# Reading an antibody interface through its side chains

The target is a retrotransposon Copia-like N-terminal domain-containing protein from Pentapetalae.

Target sequence: MAIVNLLPPSKGDHPGHLLVPIKLNRTNYPYWSKSMIHALTAKNKIGFINGSIEQPSEKDQPTEYTLWNQRNNMILSWLTHSVEPDLAKGVIHAKTAYQVWEDFKDQFS

Starting antibody Fv, numbered sequentially along each chain: VH: EVQLVQSGAEVKKPGESLKISCQAFGYDDFLNPVEWIRQMPGQGLEWIGLIWPIDSKTNYNENFKGQATLSADKSSSTAYLQWSSLKASDTAMYFCARQPDGGGKSRALHYWGQGTMVTVSS VL: DVVMTQTPLSLPVTPGEPASISCTSGQSLLDSDGSSRLHWYLQKPGQSPKLLIYKVSDRASGVPDRFSGSGSGTDFTLKISRVEAEDVGVYFCSQFRNNRRTFGQGTKLEIK

The two are predicted to dock like this:
């Protein structure tokens, strides 16, 4: 299915990278979200935040699940580093990037 | 507020093609999919498929693969359903529908277009 | 695809009486987070479908509390505690899994 979205991380795909020039705060969600969408689209990772790349069954597709989980955790790390520290607590408890993105939309849009 | 406005009713002959539109107002997020559902007269709802406008990724009901084609134009906030080689049995009301911003975890369809009636008769 | 089966398909009801509609899925709808993407829609005559209940039991905005949803796994129920004339229409259950949606056949609620 979406095998290309599960390929190994590219050279520029490191945990802890700041993907956008600003951090999310309580006043800049429209600009932050558009910038993040552009960055994730350029990295072919948008499907993790909009749900088009679904989590595979760990039982039925264990290899695909492991690769998916690695990518999801990388995106979670990017999201954590892209928000001001007082907002990061909500991100560290989430299991999926999709959940974090939807929670930000609920909270700030 | 969110509105989905569909193109007007169409009358077609068998063998012709169809292209109907669904334009979103008050809905700036291209990350949530647009879904298409049809309803033949007096009958239930049939899911046709969905499209994510941001990258045009699609998923189709297997029964309609090869007949239905979904597309989207982000610049106009419009999604399209194309249907090739219409048959009389394709006479139906065609709906577009979307989830809200921020409520996407449930995938519930909060917003529905008004429907486009397509009549296919010889 | 996940098959959704509704019963009854036709439901004549005397106004003021309760009504109950069953929806059964061909496979469990329980997600890993304990939730289920099982929703109910009402299509009143001549209108587009409208969301009534989502995630099994949550009422959509503007939906009266005489509507309630329950169930888990594969068996789900929509109840109307006291049917009113405005409740006439076709009720559909729906599921969403693996980026695919299916609907039940619909239950036509009518006033006797």
């Amino acid at each position: 299915m979406a095998i290309v979205n599960l390929l190994p991380p590219s050279k520029g795909d490191h945990p802890g990278h700041l993907l956008v020039p600003i951090k999310l705060n309580r006043t800049n969600y429209p600009y932050w979200s558009k910038s993040m969408i552009h960055a994730l689209t350029a990295k072919n990772k948008i499907g993790f935040i909009n749900g088009s790349i679904e989590q595979p069954s760990e039982k039925d597709q264990p290899t695909e699940y492991t690769l998916w989980n690695q990518r999801n955790n990388m995106i979670l790390s990017w999201l954590t580093h892209s928000v001001e520290p007082d907002l990061a607590k909500g991100v560290i408890h989430a299991k999926t990037a999709y959940q974090v993105w939807e929670d930000f939309k609920d909270q700030f849009s | 507020e969110v509105q989905l406005v569909q193109s007007g009713a169409e009358v077609k002959k068998p063998g012709e093609s169809l292209k109907i539109s669904c334009q979103a107002f008050g809905y700036d997020d291209f990350l949530n999919p647009v879904e298409w559902i049809r309803q033949m007269p007096g009958q239930g709802l049939e899911w046709i498929g969905l499209i994510w406008p941001i990258d045009s990724k699609t998923n189709y009901n297997e029964n309609f693969k090869g007949q239905a084609t979904l597309s989207a134009d982000k610049s106009s906030s419009t999604a399209y359903l194309q249907w090739s080689s219409l048959k009389a049995s394709d006479t139906a009301m065609y709906f577009c529908a979307r989830q809200p911003d921020g409520g996407g975890k449930s995938r519930a369809l909060h917003y529905w277009g008004q429907g486009t009636m397509v009549t296919v008769s010889s | 695809d996940v098959v959704m089966t509704q019963t009854p398909l036709s439901l004549p009801v005397t106004p003021g009486e309760p009504a109950s509609i069953s929806c059964t899925s061909g496979q469990s709808l329980l997600d890993s987070d304990g939730s289920s993407r099982l929703h109910w829609y009402l299509q009143k005559p001549g209108q587009s479908p409208k969301l009534l209940i989502y995630k099994v039991s949550d009422r959509a905005s503007g939906v009266p509390d005489r509507f309630s949803g329950s169930g888990s796994g594969t068996d789900f129920t929509l109840k109307i505690s006291r049917v009113e004339a405005e409740d006439v229409g076709v009720y559909f259950c729906s599921q969403f899994r693996n980026n695919r949606r299916t609907f039940g056949q619909g239950t036509k609620l009518e006033i006797k």

Every structure and outcome here comes from computation rather than experiment.

## Contacts across the loops

Step 1 combines heavy-chain L31S, D101Y and G102S. L31 packs against target I37, I46, N50 and W101, while D101 and G102 only graze the target around K105. The set is predicted to be highly detrimental to binding and is dropped. No reliable pose emerges. Lost leucine packing is a plausible cause, but the replacements cannot be separated.

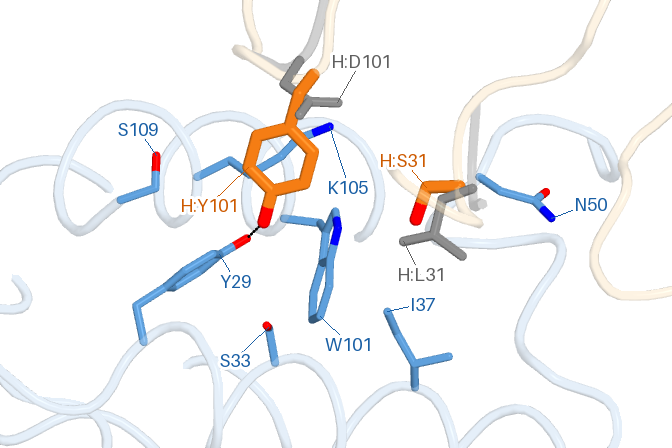
Heavy-chain L31S and D101Y near target I37, N50, W101 and K105, with old side chains gray, new ones orange and target residues blue. These views use one predicted model apiece and draw its polar contacts as dashes; a bond that most other predictions lack is treated as absent in the text.

Step 2 tries heavy-chain D29E and K57E with light-chain R37L. D29 forms a salt bridge with target K105, K57 hydrogen-bonds to the target S52 backbone, and R37 brushes target Y98. The prediction is strongly affinity-reducing, so the starting design stays. Without a dependable structure, the cause is unclear.

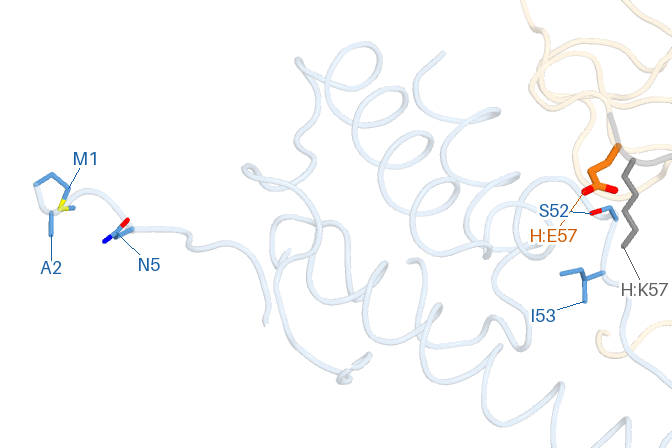
Heavy-chain K57E near target S52 and I53.

Step 3 makes heavy-chain K57R and D101T with light-chain N99S. K57 contacts target S52, D101 grazes target K105, and N99 hydrogen-bonds to target G51, S52 and E54. This variant is expected to bind far less tightly and is discarded. Its placement is uncertain too, leaving no single replacement to blame.

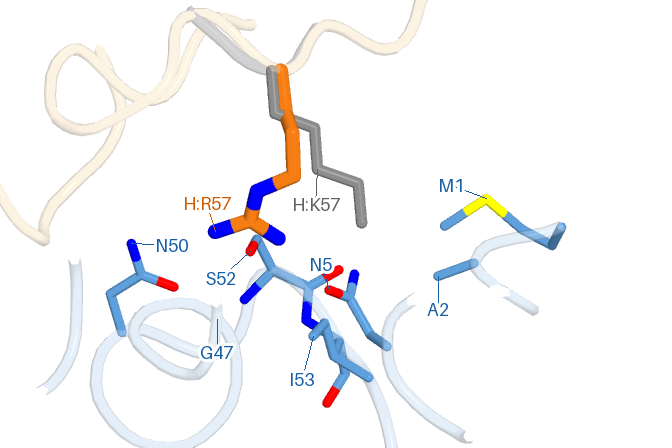
Heavy-chain K57R, overlaid on the earlier pose, near target N50, S52 and I53.

## The heavy-chain CDR3 loop

Step 4 is heavy-chain R107N, at an arginine that hydrogen-bonds to the target N50 backbone. The modelled interface becomes weaker, and R107 stays. Asparagine makes no lasting contact, probably because it is too short, and heavy-chain G104 loses its backbone bonds to target Y98 and E102.

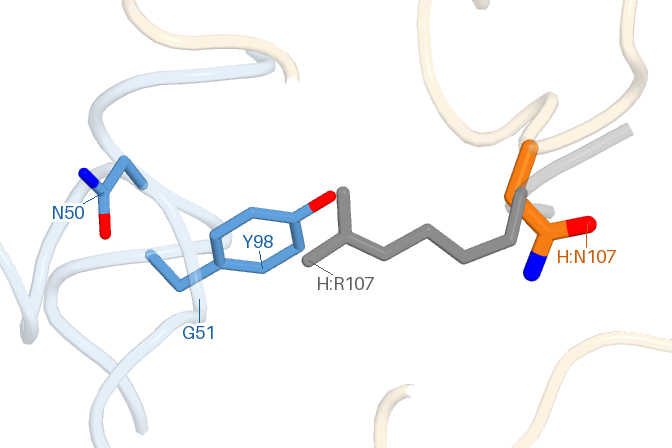
Heavy-chain R107N near target N50, G51 and Y98.

Step 5 is heavy-chain K105R. The lysine lies against target Q99 and E102 and forms a salt bridge with target D103. The predicted effect is stronger binding, making this the best design so far. The salt bridge goes, but the arginine packs against target Y98 and bonds to it through its own backbone. Its flat guanidinium group may suit the aromatic ring.

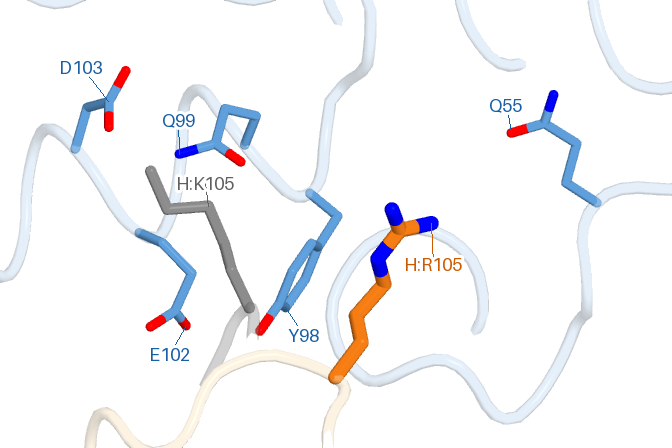
Heavy-chain K105R near target Y98, Q99, E102 and D103.

## Around target N50 and its neighboring loop

Step 6 is heavy-chain L31A, at the leucine nestled among target I37, I46, N50 and W101. It is predicted to be detrimental to binding, so L31 is kept. Alanine only skims target N50, suggesting that this largely hydrophobic patch needs a bigger side chain.

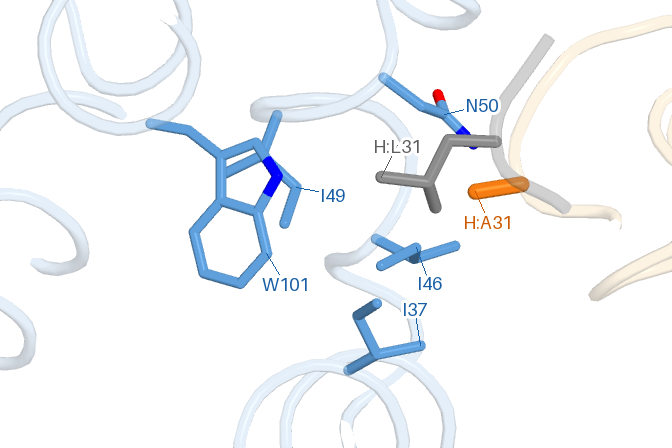
Heavy-chain L31A near target I37, I46, N50 and W101.

Step 7 is light-chain N99L. The asparagine bonds to the target S52 backbone through its side chain and to target E54 through its backbone. The replacement is computed to be affinity-reducing and is set aside. Leucine rests against both residues without those bonds. This loop edge seems to prefer a polar partner.

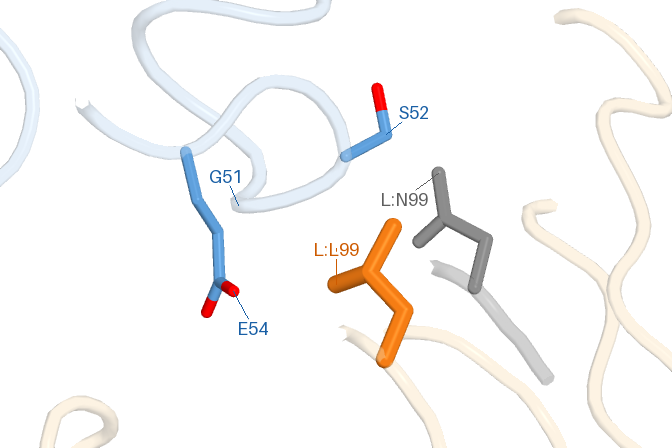
Light-chain N99L near target G51, S52 and E54.

Step 8 joins heavy-chain W52H with light-chain R37K and N98R. W52 covers target N50, G51 and S52, R37 now grazes target E54, and the N98 backbone bonds to that glutamate. The variant is expected to bind much less tightly and is dropped. No trustworthy pose is available to explain why.

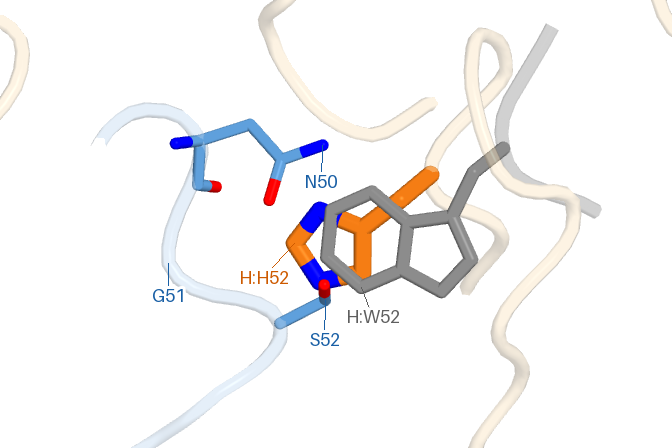
Heavy-chain W52H near target N50, G51 and S52.

Step 9 is heavy-chain I54N, where isoleucine contacts target I37 and I46. The predicted interface is neither clearly stronger nor weaker, so I54 remains. Asparagine still meets target I46 and adds a hydrogen bond to target N50, perhaps offsetting the lost I37 packing.

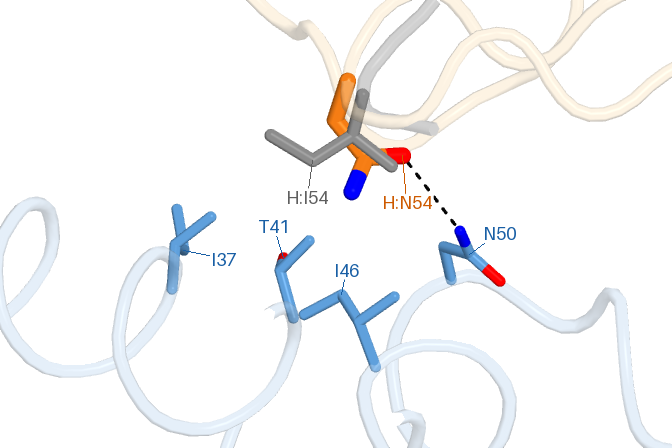
Heavy-chain I54N near target I37, I46 and N50.

## CDR3 and the target's C-terminal end

Step 10 tries heavy-chain R107Q, again at the arginine bonded to the target N50 backbone. The expected effect is that binding gets much weaker, and R107 is retained. Glutamine bonds to target Y98 instead, while heavy-chain R105 and light-chain N99 lose bonds to target Y98 and S52, respectively. With both amides faring worse, arginine's reach or charge appears important.

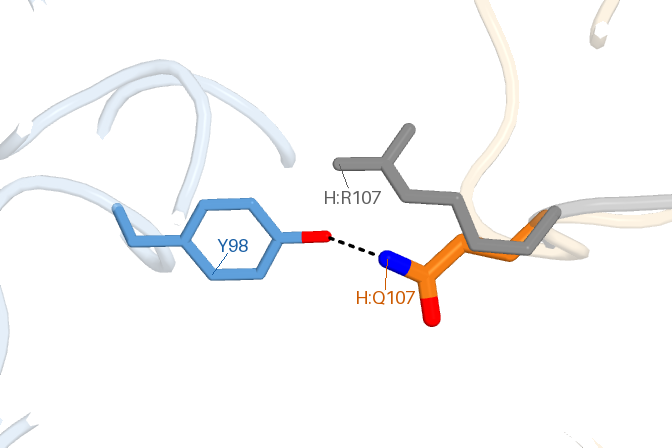
Heavy-chain R107Q near target Y98, with the old binder overlaid on the new pose.

Step 11 is heavy-chain G102K, at a glycine that hardly reaches target K105. It is predicted to be beneficial for binding and joins K105R in the best design so far. Lysine lies along target K105, D106 and S109 and hydrogen-bonds to the backbones of the latter two. Heavy-chain D101 and G103 also gain backbone bonds to target K105 and D106. A long, positive side chain probably suits the exposed carbonyls at this helix end.

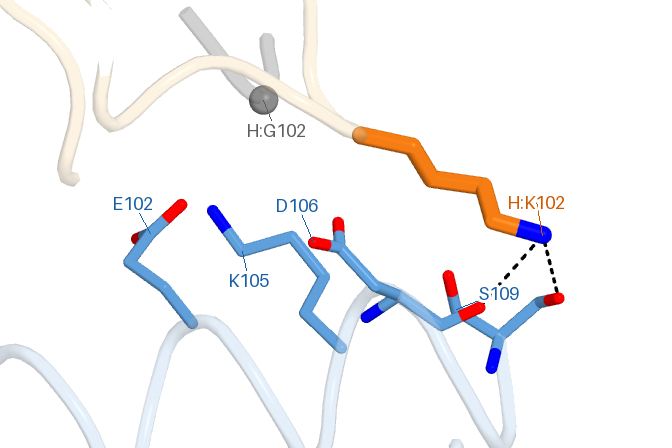
Heavy-chain G102K near target E102, K105, D106 and S109.

Step 12 is heavy-chain G104K, at a glycine now only brushing target Y98 and E102. The prediction is roughly affinity-neutral, so G104 stays. The new residue bonds to target D106 only through its backbone, and heavy-chain L31 loses a backbone bond to target N50. The added side chain seems to find no partner.

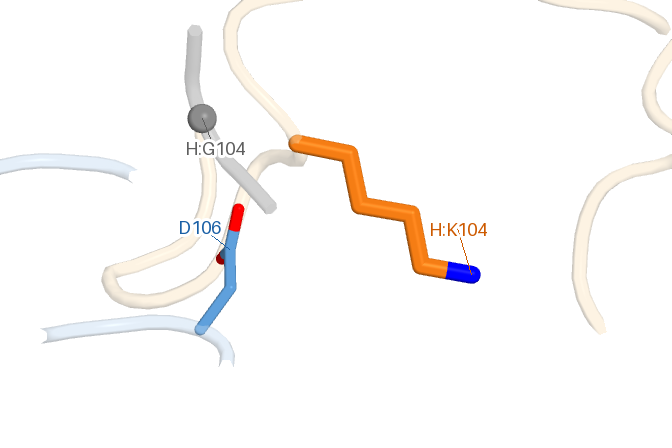
Heavy-chain G104K near target D106, with the old binder overlaid on the new pose.

## The heavy-chain CDR2 loop and its partners

Step 13 is heavy-chain I54R, at the isoleucine resting on target I46. The binder is expected to bind far less tightly, and I54 is kept. Arginine contacts target I37 instead, and light-chain N98 and N99 lose bonds to target E54 and S52. Since asparagine is tolerated here, length or charge is a likelier problem than polarity alone.

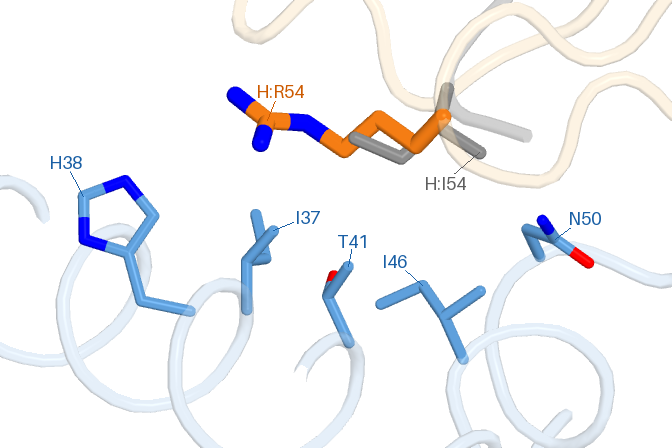
Heavy-chain I54R near target I37, T41, I46 and N50.

Step 14 combines heavy-chain W52F, D55N and K57A. W52 lies against target N50 and S52, D55 against I46, and K57 against S52. The modelled interface becomes stronger, and all three enter the best design so far. Phenylalanine preserves the packing, asparagine adds a hydrogen bond to target S52, and alanine nearly loses contact. Removing a charge beside hydrophobic target I46 may help, but the credit belongs to the set.

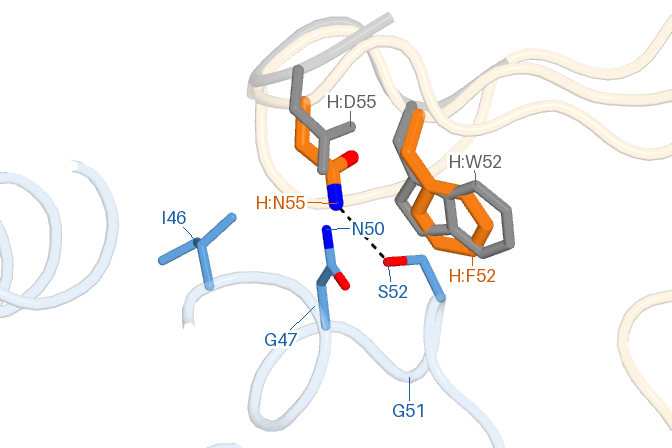
Heavy-chain W52F and D55N near target I46, N50 and S52.

Step 15 is heavy-chain F52L, at the ring covering target N50 and S52. Binding is predicted to get much weaker, so F52 stays. The variant has no reliable pose. A broad, flat ring may fit this loop better than a branched side chain.

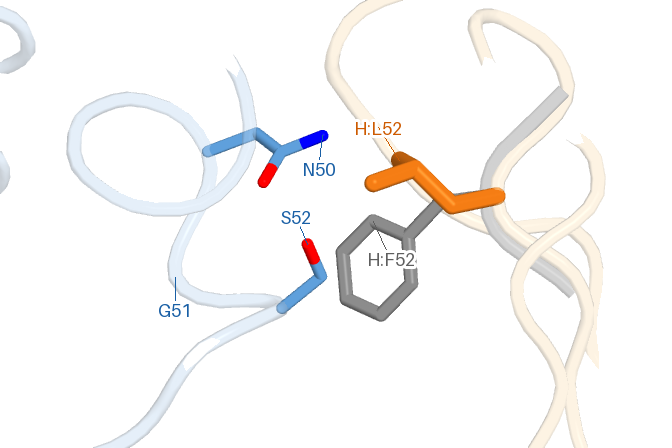
Heavy-chain F52L, overlaid on the earlier pose, near target N50, G51 and S52.

Step 16 makes heavy-chain F52W and K102S with light-chain N99L. F52 covers target N50 and S52, K102 contacts D106 and S109, and N99 bonds to G51, S52 and E54. The set is predicted to be highly detrimental and is discarded. Tryptophan keeps the packing and bonds to the target N50 backbone, but serine scarcely reaches the target and leucine loses the asparagine's hydrogen bonds. The loss at N99 echoes step 7 and probably contributes.

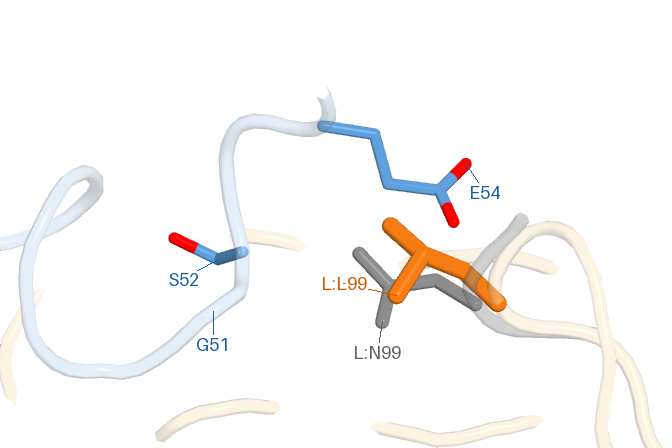
Light-chain N99L near target G51, S52 and E54.

Step 17 combines heavy-chain F52Y, K102S and R105S. F52 contacts target N50 and S52, K102 meets D106 and S109, and R105 lies against Y98 and E102. The prediction is strongly affinity-reducing, and the set is dropped. Tyrosine preserves the packing, but neither serine holds the target, and heavy-chain D101 loses its salt bridge to target K105. The shortened CDR3 side chains are plausible causes, though neither is tested alone.

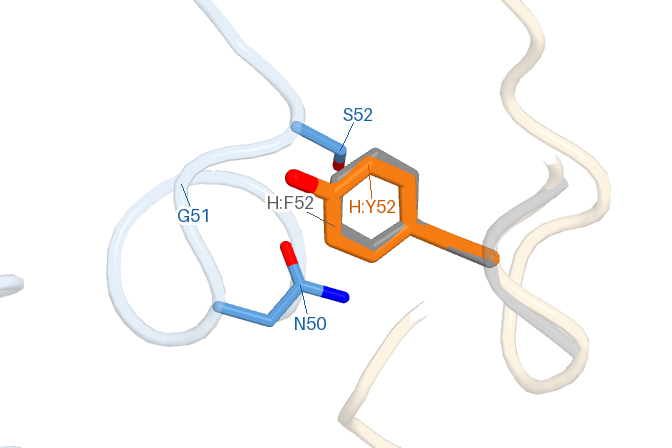
Heavy-chain F52Y near target N50, G51 and S52.

## What this target wants

The best design overall comes from step 14 and carries heavy-chain W52F, D55N, K57A, G102K and K105R. It has a confidently modelled interface and is predicted to bind far better than the start.

Final sequence: VH: EVQLVQSGAEVKKPGESLKISCQAFGYDDFLNPVEWIRQMPGQGLEWIGLIFPINSATNYNENFKGQATLSADKSSSTAYLQWSSLKASDTAMYFCARQPDKGGRSRALHYWGQGTMVTVSS VL: DVVMTQTPLSLPVTPGEPASISCTSGQSLLDSDGSSRLHWYLQKPGQSPKLLIYKVSDRASGVPDRFSGSGSGTDFTLKISRVEAEDVGVYFCSQFRNNRRTFGQGTKLEIK

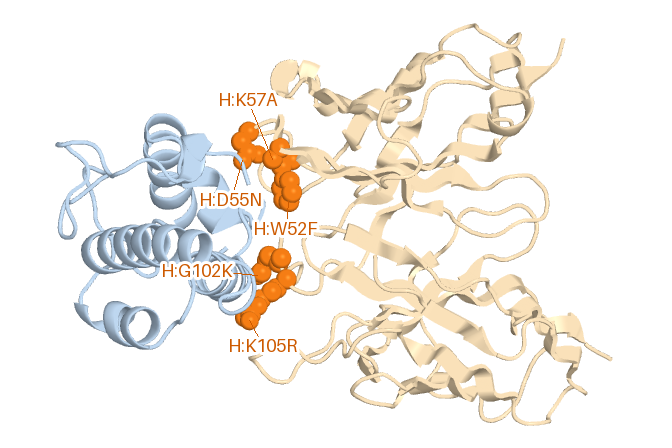
The final complex, with the target pale blue, the binder pale orange and side chains that differ from the start as orange spheres.

The predictions favor a sizeable hydrophobic residue at heavy-chain 31 against target I37, I46 and W101, and an aromatic ring at heavy-chain 52 over target N50 and S52. Beside target I46, heavy-chain 54 accepts isoleucine or asparagine, while heavy-chain N55 is favored together with F52 and A57.

They also favor long, positive CDR3 side chains: heavy-chain K102 at target D106 and S109, R105 against target Y98 and E102, and R107 reaching the target N50 backbone. Light-chain 99 is best left as asparagine, bonding to the target loop from G51 to E54.

The predictions argue against shrinking heavy-chain L31 or R107, placing leucine at heavy-chain 52 or light-chain 99, and putting arginine at heavy-chain 54. Extra positive charge appears useful only where the side chain finds a suitable partner.